# Side-chain replacements in a nanobody designed against a DUF1508 domain protein

Target, a DUF1508 domain-containing protein from Actinomycetota: MAERPTPMFQVYRLAGTSGMWWRVVSPNGRALGRSASELPDAAAVHAHLDRVIAEREQLEPTVRVTPSHRWRWQLALDGEIVVHGSAEQDRRVRCDAAWRAFVQIAGQAQVDPVVHVFHRGYAPSSLAPTSR

Starting nanobody: QVQLVESGGGLVQPGGSLRLSCAASGFEFEYYAMAWFRQAPGKEREGVSWLGRFEGRATYVDSVKDRFTISRHNANNTVYLQMNMLKPEDTAIYYCAATNILGAKLREGKYAYWGQGTQVTVSS

In silico complex, binder last:
């Protein structure tokens, strides 16, 4: 594909679940952001991704502190949260930089055609919302 | 190996119609956005229309809006450009192009794959 590493969109599923997600990884493989919610199938994932990228200049950030005193960001379209940051940040200014970087890099990212399956023990907070 | 092959060009009178086709091979066609660019003699190549991947959204430059329609048939790996109400200023070589960069739009440098072009001439 490219001669140098490029940012990528990946579509993935968590082993043992039927839902699907997408995420952006940086050229060095670091996860930047993901779909905010699980989606029912591959067609829904790709449609969601295409809408987010097509309207990325209208994404509205929300930056908030977590109960553990770390910072996270989310992006909304028309009042619906559509993107969640893959990692929490230790300071607000880094969190602000992170969502801005996501938007910039997402506009340059290529789509990975492979559907990835991730198993337990992989960095689960970066791949899905924390559950009980 | 990736190939894009345009066809359907030719000579047509003002007000006429042509349908361009672009047959694609060598990549996962559905995962690529497709576009048409054109280059008139002595001018730089310019974007005309693009179509998102799958059953994606079509976008047109103002000069061709309401006259041209871009479409794709994913089962046959083909993208089309229906050109109606043709004008002499539409005379150009038309190129099919493909990208898997979702934010590319009509930025020529974001397109990885290109066809050889097909000539469209609109003349009395």
């Amino acid at each position: 594909m490219a001669e140098r590493p490029t940012p990528m969109f990946q579509v993935y599923r968590l082993a043992g679940t039927s839902g699907m997600w997408w995420r952006v990884v940086s050229p060095n493989g670091r996860a930047l952001g993901r779909s905010a919610s699980e989606l029912p199938d591959a067609a829904a994932v790709h449609a969601h991704l295409d809408r987010v990228i097509a309207e990325r200049e209208q994404l509205e950030p929300t930056v908030r502190v977590t109960p553990s005193h770390r910072w996270r960001w989310q992006l909304a379209l028309d009042g619906e949260i559509v993107v969640h940051g893959s990692a929490e940040q230790d300071r607000r200014v880094r969190c602000d930089a992170a969502w801005r970087a996501f938007v910039q890099i997402a506009g340059q990212a290529q789509v990975d055609p492979v559907v990835h399956v991730f198993h337990r023990g992989y960095a689960p907070s970066s791949l899905a919302p924390t559950s009980r | 190996q990736v190939q894009l092959v345009e066809s359907g060009g030719g000579l047509v009178q003002p007000g006429g119609s042509l349908r361009l086709s672009c047959a694609a091979s060598g990549f996962e066609f559905e995962y690529y956005a497709m576009a048409w660019f054109r280059q008139a003699p002595g001018k730089e190549r310019e974007g005309v229309s693009w179509l998102g991947r799958f059953e994606g959204r079509a976008t047109y430059v103002d000069s061709v809006k309401d006259r041209f329609t871009i479409s794709r048939h994913n089962a046959n790996n083909t993208v089309y450009l229906q050109m109606n109400m043709l004008k002499p200023e539409d005379t150009a070589i038309y190129y099919c192009a493909a990208t898997n960069i979702l934010g590319a739009k009509l930025r020529e440098g974001k397109y990885a794959y290109w066809g050889q072009g097909t000539q469209v001439t609109v003349s009395s």

The target site combines helical residues (His46, Leu49, Asp50, Ile53, Arg56, Gly107, Gln108) with a loop running from Ala109 to Pro113. Numbering is sequential along each chain and follows no antibody scheme. All structures and effects on binding are computational predictions, not measurements.

Initially, binder Tyr31 (CDR1), Arg53 and Phe54 (both CDR2) gather around target His46, and Arg53 forms a salt bridge with target Asp50. The binder's CDR3 runs along the target loop, with Leu102 reaching a hydrophobic patch.

## F54Y + L102I + G103R

This variant appears to compromise predicted binding severely. Originally, binder Phe54 rests on target His46, while Leu102 packs against target Phe9, Leu49, Ile53 and Val111 and forms a backbone hydrogen bond with Ala109. Binder Gly103 only grazes the target. The variant has no reliable docked position. Branching at 102 or a positive charge near target Arg56 could be responsible, but the effects cannot be separated.

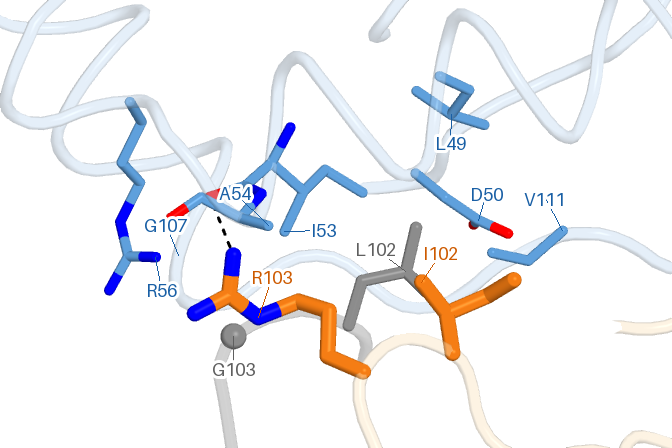
L102I and G103R near target Leu49, Ile53, Arg56 and Val111, with old side chains gray, new ones orange and target residues blue. Each close-up shows one of several predicted models, with close polar atoms joined by dashes; only those that persist from model to model count as bonds in the text.

## Y32I + N100F + L102R

The computed outcome relative to the starting design is a large loss. Binder Tyr32 has no persistent target contact, but Asn100 lies against target Gln110 and pairs backbones with Val111. The new complex is too uncertain to assign contacts. Placing a charged arginine on the hydrophobic patch that Leu102 covers is one plausible cost.

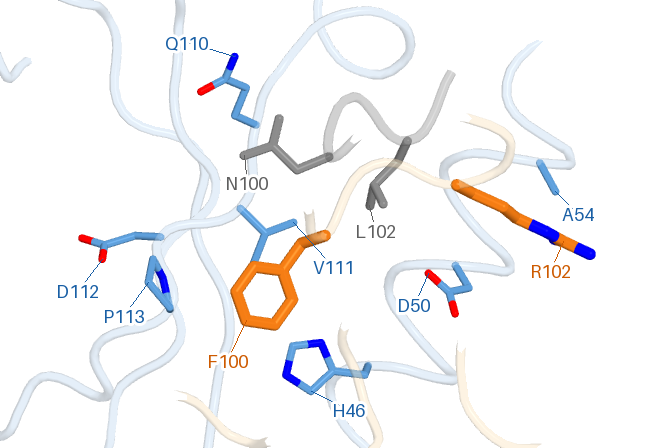
N100F and L102R near target His46, Asp50, Gln110 and Val111.

## R53D + I101L + G103Y

Against the target, these replacements make for a far worse predicted binder, with no dependable pose. Binder Arg53 normally hydrogen-bonds to target His46 and pairs with Asp50, so aspartate would probably turn attraction into repulsion. The variant also reshapes binder residue 101, which packs against target Gln108 and Gln110, and puts a bulky ring at 103.

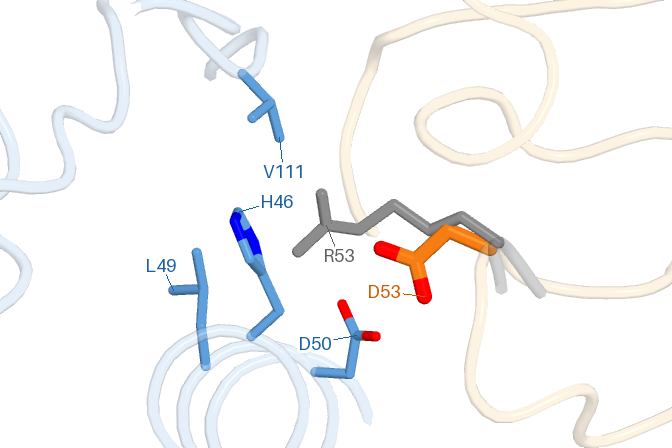
R53D, with the variant laid onto the earlier design's pose, near target His46 and Asp50.

## R57G + I101T + R107K

This combination may render the binder much weaker in predicted binding than the starting design. Binder Arg57 makes no lasting target contact, and lysine at 107 retains the positive charge that sits near target Arg56. Threonine offers less nonpolar surface than Ile101 to target Gln108 and Gln110. That could matter, though no credible complex emerges to confirm it.

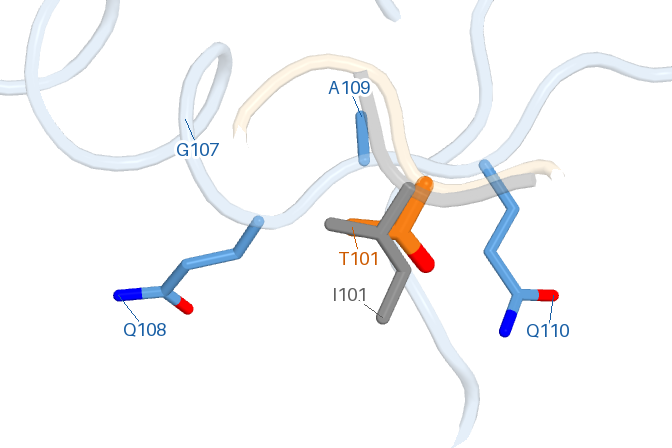
I101T beside target Gln108, Ala109 and Gln110.

## Y31F + N100R + L102M

These replacements are predicted to make the binder stickier toward the target. Binder residue 31 moves from target His46 to Pro113, a suitable partner for a nonpolar ring. Arg100 keeps the packing on target Gln110 and the backbone bond with Val111, and adds a hydrogen bond to Gln110. Met102 touches target Ile53 and Val111 but gives up leucine's contacts with Phe9, Leu49 and Ala109.

Nearby, binder Ile101 gains packing on target Ala109, binder Arg107 bonds to the backbone of target Gly107, and binder Lys105 approaches the like-charged target Arg56. No single replacement can be credited. All three are carried forward in the best design so far.

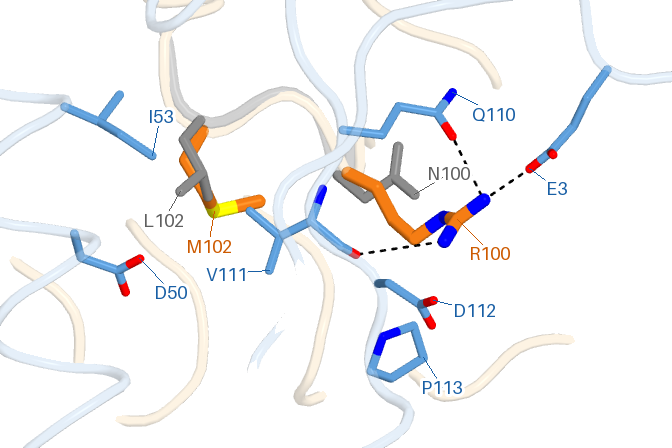
L102M and N100R near target Ile53, Gln110 and Val111.

## G103V

G103V appears to compromise predicted binding sharply relative to the best design so far. In that design, the backbone of binder Gly103 hydrogen-bonds to target Arg56. With valine, the binder finds no convincing placement. This CDR3 position may depend on glycine's small size or backbone freedom.

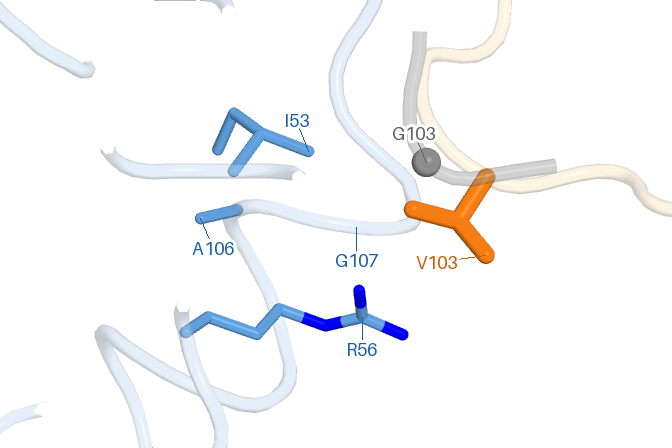
G103V near target Ile53, Arg56 and Gly107.

## R57I + I101F + G103Q

Compared with the best design so far, the modelled outcome is a large loss, and the docking is unresolved. Binder Arg57 only brushes target Glu55, whereas Ile101 fits along target Gln108, Ala109 and Gln110, where a ring may sit poorly. Losing binder Gly103 could suffice to explain the result, as G103V suggests.

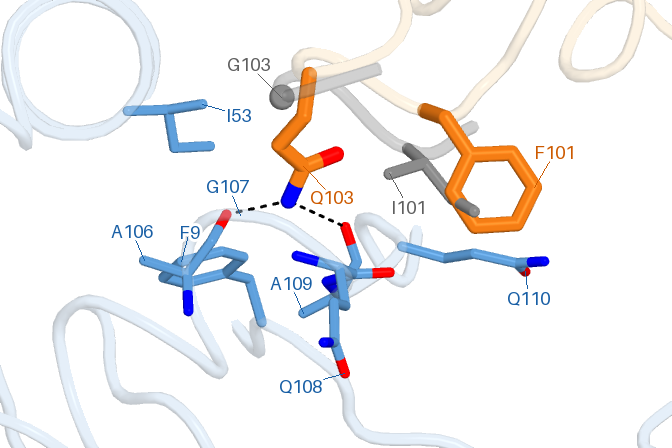
G103Q and I101F near target Ile53 and the stretch from Gly107 to Gln110.

## F31Y + R57P + G109S

This variant makes for a much poorer predicted binder than the best design so far. It restores a hydroxyl to the ring that meets target Pro113, puts a rigid proline in CDR2, and replaces binder Gly109, which has no regular target contact. Altered loop shapes are possible, but without a trustworthy pose the cause remains open.

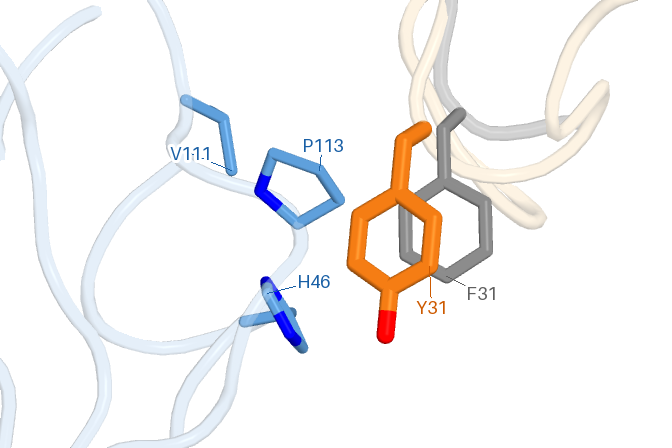
F31Y near target His46, Val111 and Pro113.

## G103K

G103K may leave the binder far less potent in modelled binding than the best design so far. No well-defined complex remains in which to trace the backbone bond from binder residue 103 to target Arg56. Lysine could repel that arginine, but neutral valine also fares badly, so the loss of glycine is the simpler inference.

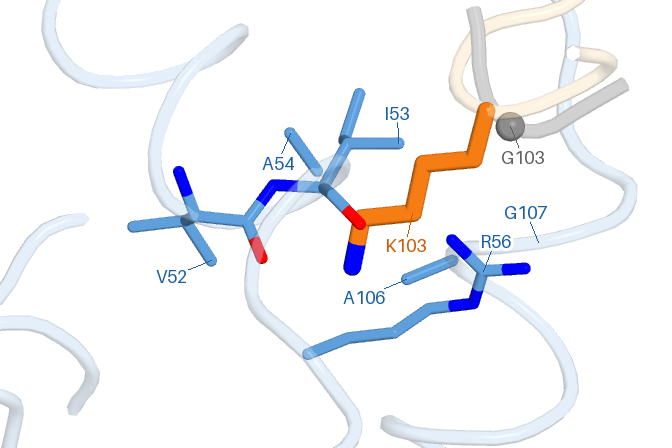
G103K, with the variant laid onto the earlier design's pose, near target Ile53, Arg56 and Gly107.

## R100K

R100K is predicted to make the binder much less sticky than the best design so far. Binder Arg100 packs against and hydrogen-bonds to target Gln110, while the lysine variant has no secure pose. Positive charge alone is evidently insufficient, and arginine's flat guanidinium group may suit this loop better. The contacts do not explain the size of the drop, since the starting design docks with asparagine here.

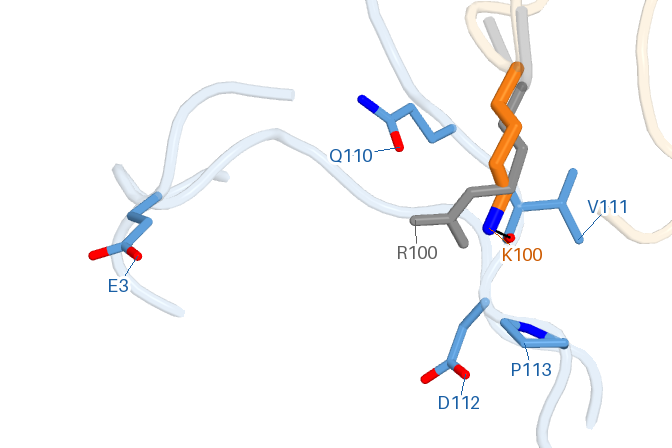
R100K beside target Gln110, Val111 and Asp112.

## F31Y + R57V + A104S

This variant appears to weaken predicted binding greatly relative to the best design so far, and its placement is uncertain. Binder Phe31 packs on target Pro113, while binder Arg57 and Ala104 only skim target Glu55 and Gly107, respectively. The added hydroxyls may suit these surfaces poorly, but the contacts give no clear explanation.

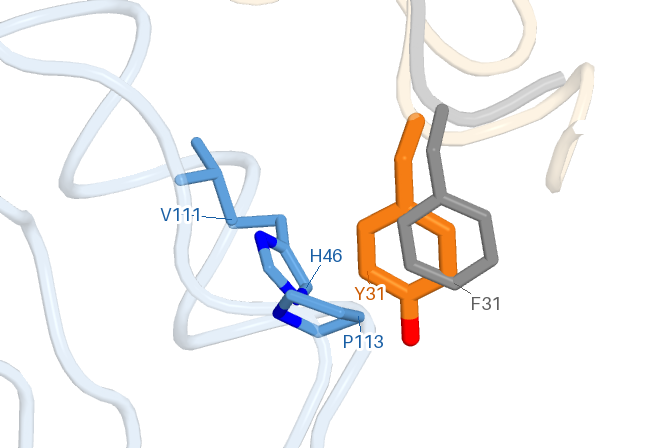
F31Y among target His46, Val111 and Pro113.

## F31Y + R53S + R57S

The predicted outcome against the best design so far is a large loss, with no settled binding mode. Serine is too short and uncharged to reproduce binder Arg53's salt bridge with target Asp50 and its packing on His46 and Val111. That is a likely cost, although the other variants combining F31Y with a replacement at 57 fare similarly with Arg53 intact.

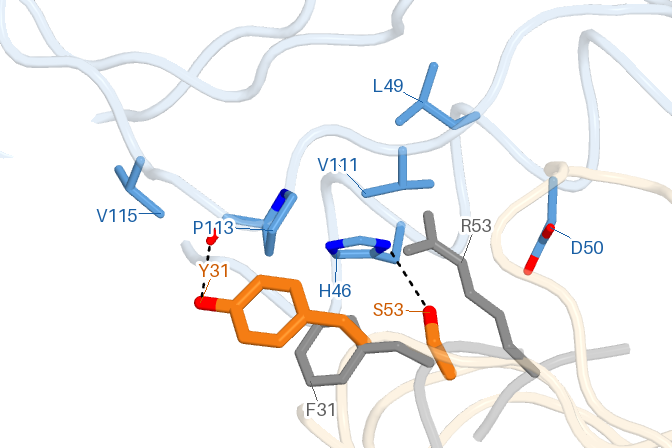
R53S and F31Y near target His46, Asp50, Val111 and Pro113.

## R100N + I101K + G103D

These replacements make for a far weaker predicted binder than the best design so far. They remove the arginine that bonds to target Gln110, put a charge in place of the isoleucine lying along target Gln108 to Gln110, and replace the glycine beside target Arg56. Any of these could contribute, and the model gives no firm arrangement of new contacts.

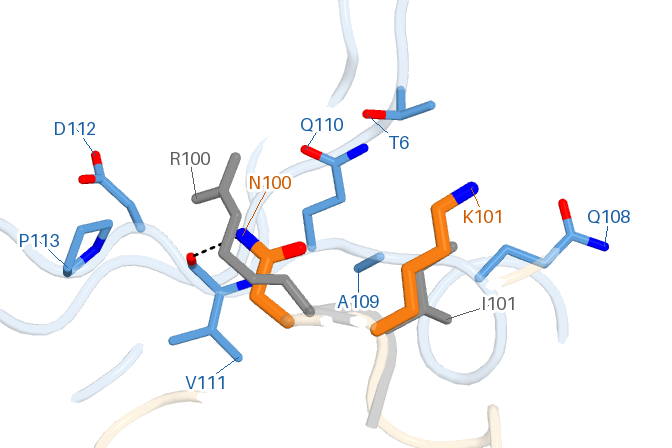
R100N and I101K along target Gln108 to Pro113.

## G103D

G103D alone may render the binder much less potent in predicted binding than the best design so far. Its contacts nevertheless look attractive. In place of glycine's backbone bond to target Arg56, binder Asp103 forms a salt bridge with that residue, packs against it and target Gly107, and pairs backbones with Gly107.

Binder Phe31 gains target His46, Met102 gains target Phe9 and Leu49, and Lys105 leaves the vicinity of target Arg56. However, binder Arg53 loses its packing on His46, and Ile101 loses target Ala109. These shifts do not readily explain so large a loss. As with valine and lysine, any side chain here may disturb the loop's preferred shape.

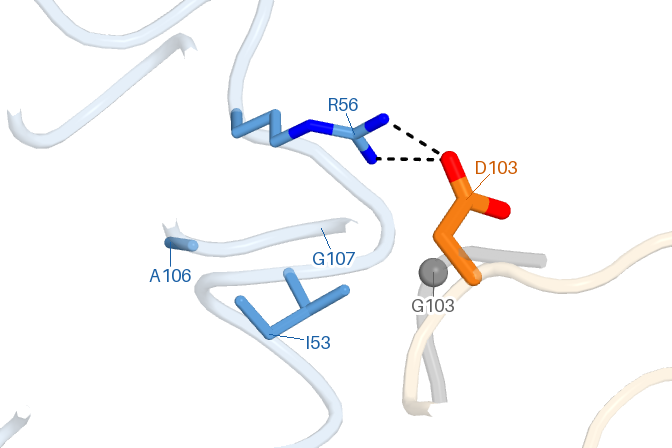
G103D near target Ile53, Arg56 and Gly107.

## R107S

R107S is predicted to make the binder stickier than the best design so far, and it is carried forward. Binder Arg107 hydrogen-bonds to the backbone of target Gly107 but lies near the like-charged target Arg56. Serine makes no sustained target contact, and binder Lys110 now bonds to that backbone instead. The gain plausibly comes from relieving repulsion while preserving the hydrogen bond through another residue.

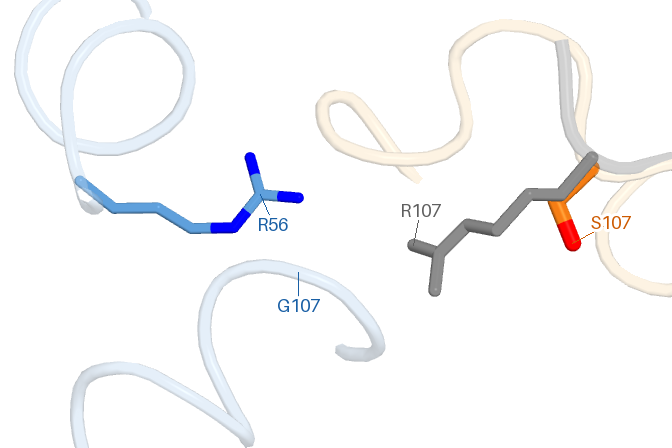
R107S near target Arg56 and Gly107.

## The resulting design

The best design overall carries Y31F + N100R + L102M + R107S. Its interface is modelled with confidence, and its predicted binding is far better than that of the starting nanobody.

Final sequence: QVQLVESGGGLVQPGGSLRLSCAASGFEFEFYAMAWFRQAPGKEREGVSWLGRFEGRATYVDSVKDRFTISRHNANNTVYLQMNMLKPEDTAIYYCAATRIMGAKLSEGKYAYWGQGTQVTVSS

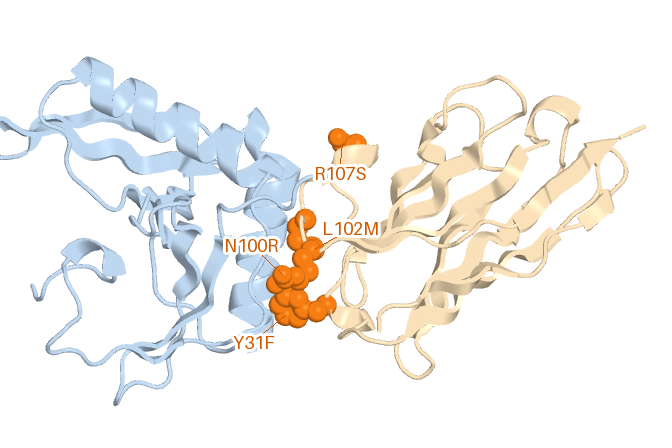
The final complex, with the target pale blue, the binder pale orange and side chains that differ from the start shown as orange spheres.

## What the target wants from a binder

The predictions favor a CDR3 that follows the target loop closely. Arginine at binder position 100 bonds to target Gln110 and the Val111 backbone, and lysine does not substitute for it. Nonpolar Ile101 lies along target Gln108 to Gln110, and Met102 covers target Ile53. Alongside CDR3, aromatic binder residues 31 and 54 pack on target His46, with Phe31 also reaching Pro113, while binder Arg53 pairs with target Asp50. Positions 31, 53, 54, 101 and 102 change only in combinations, so their individual preferences are less certain.

Near target Arg56, the predictions favor glycine at binder position 103 and a small, neutral residue at 107, with binder Lys110 bonding to the target Gly107 backbone. They argue against crowding positive charge around Arg56, although binder Lys105 remains nearby. They also disfavor every side chain tried at 103, even one that forms a salt bridge.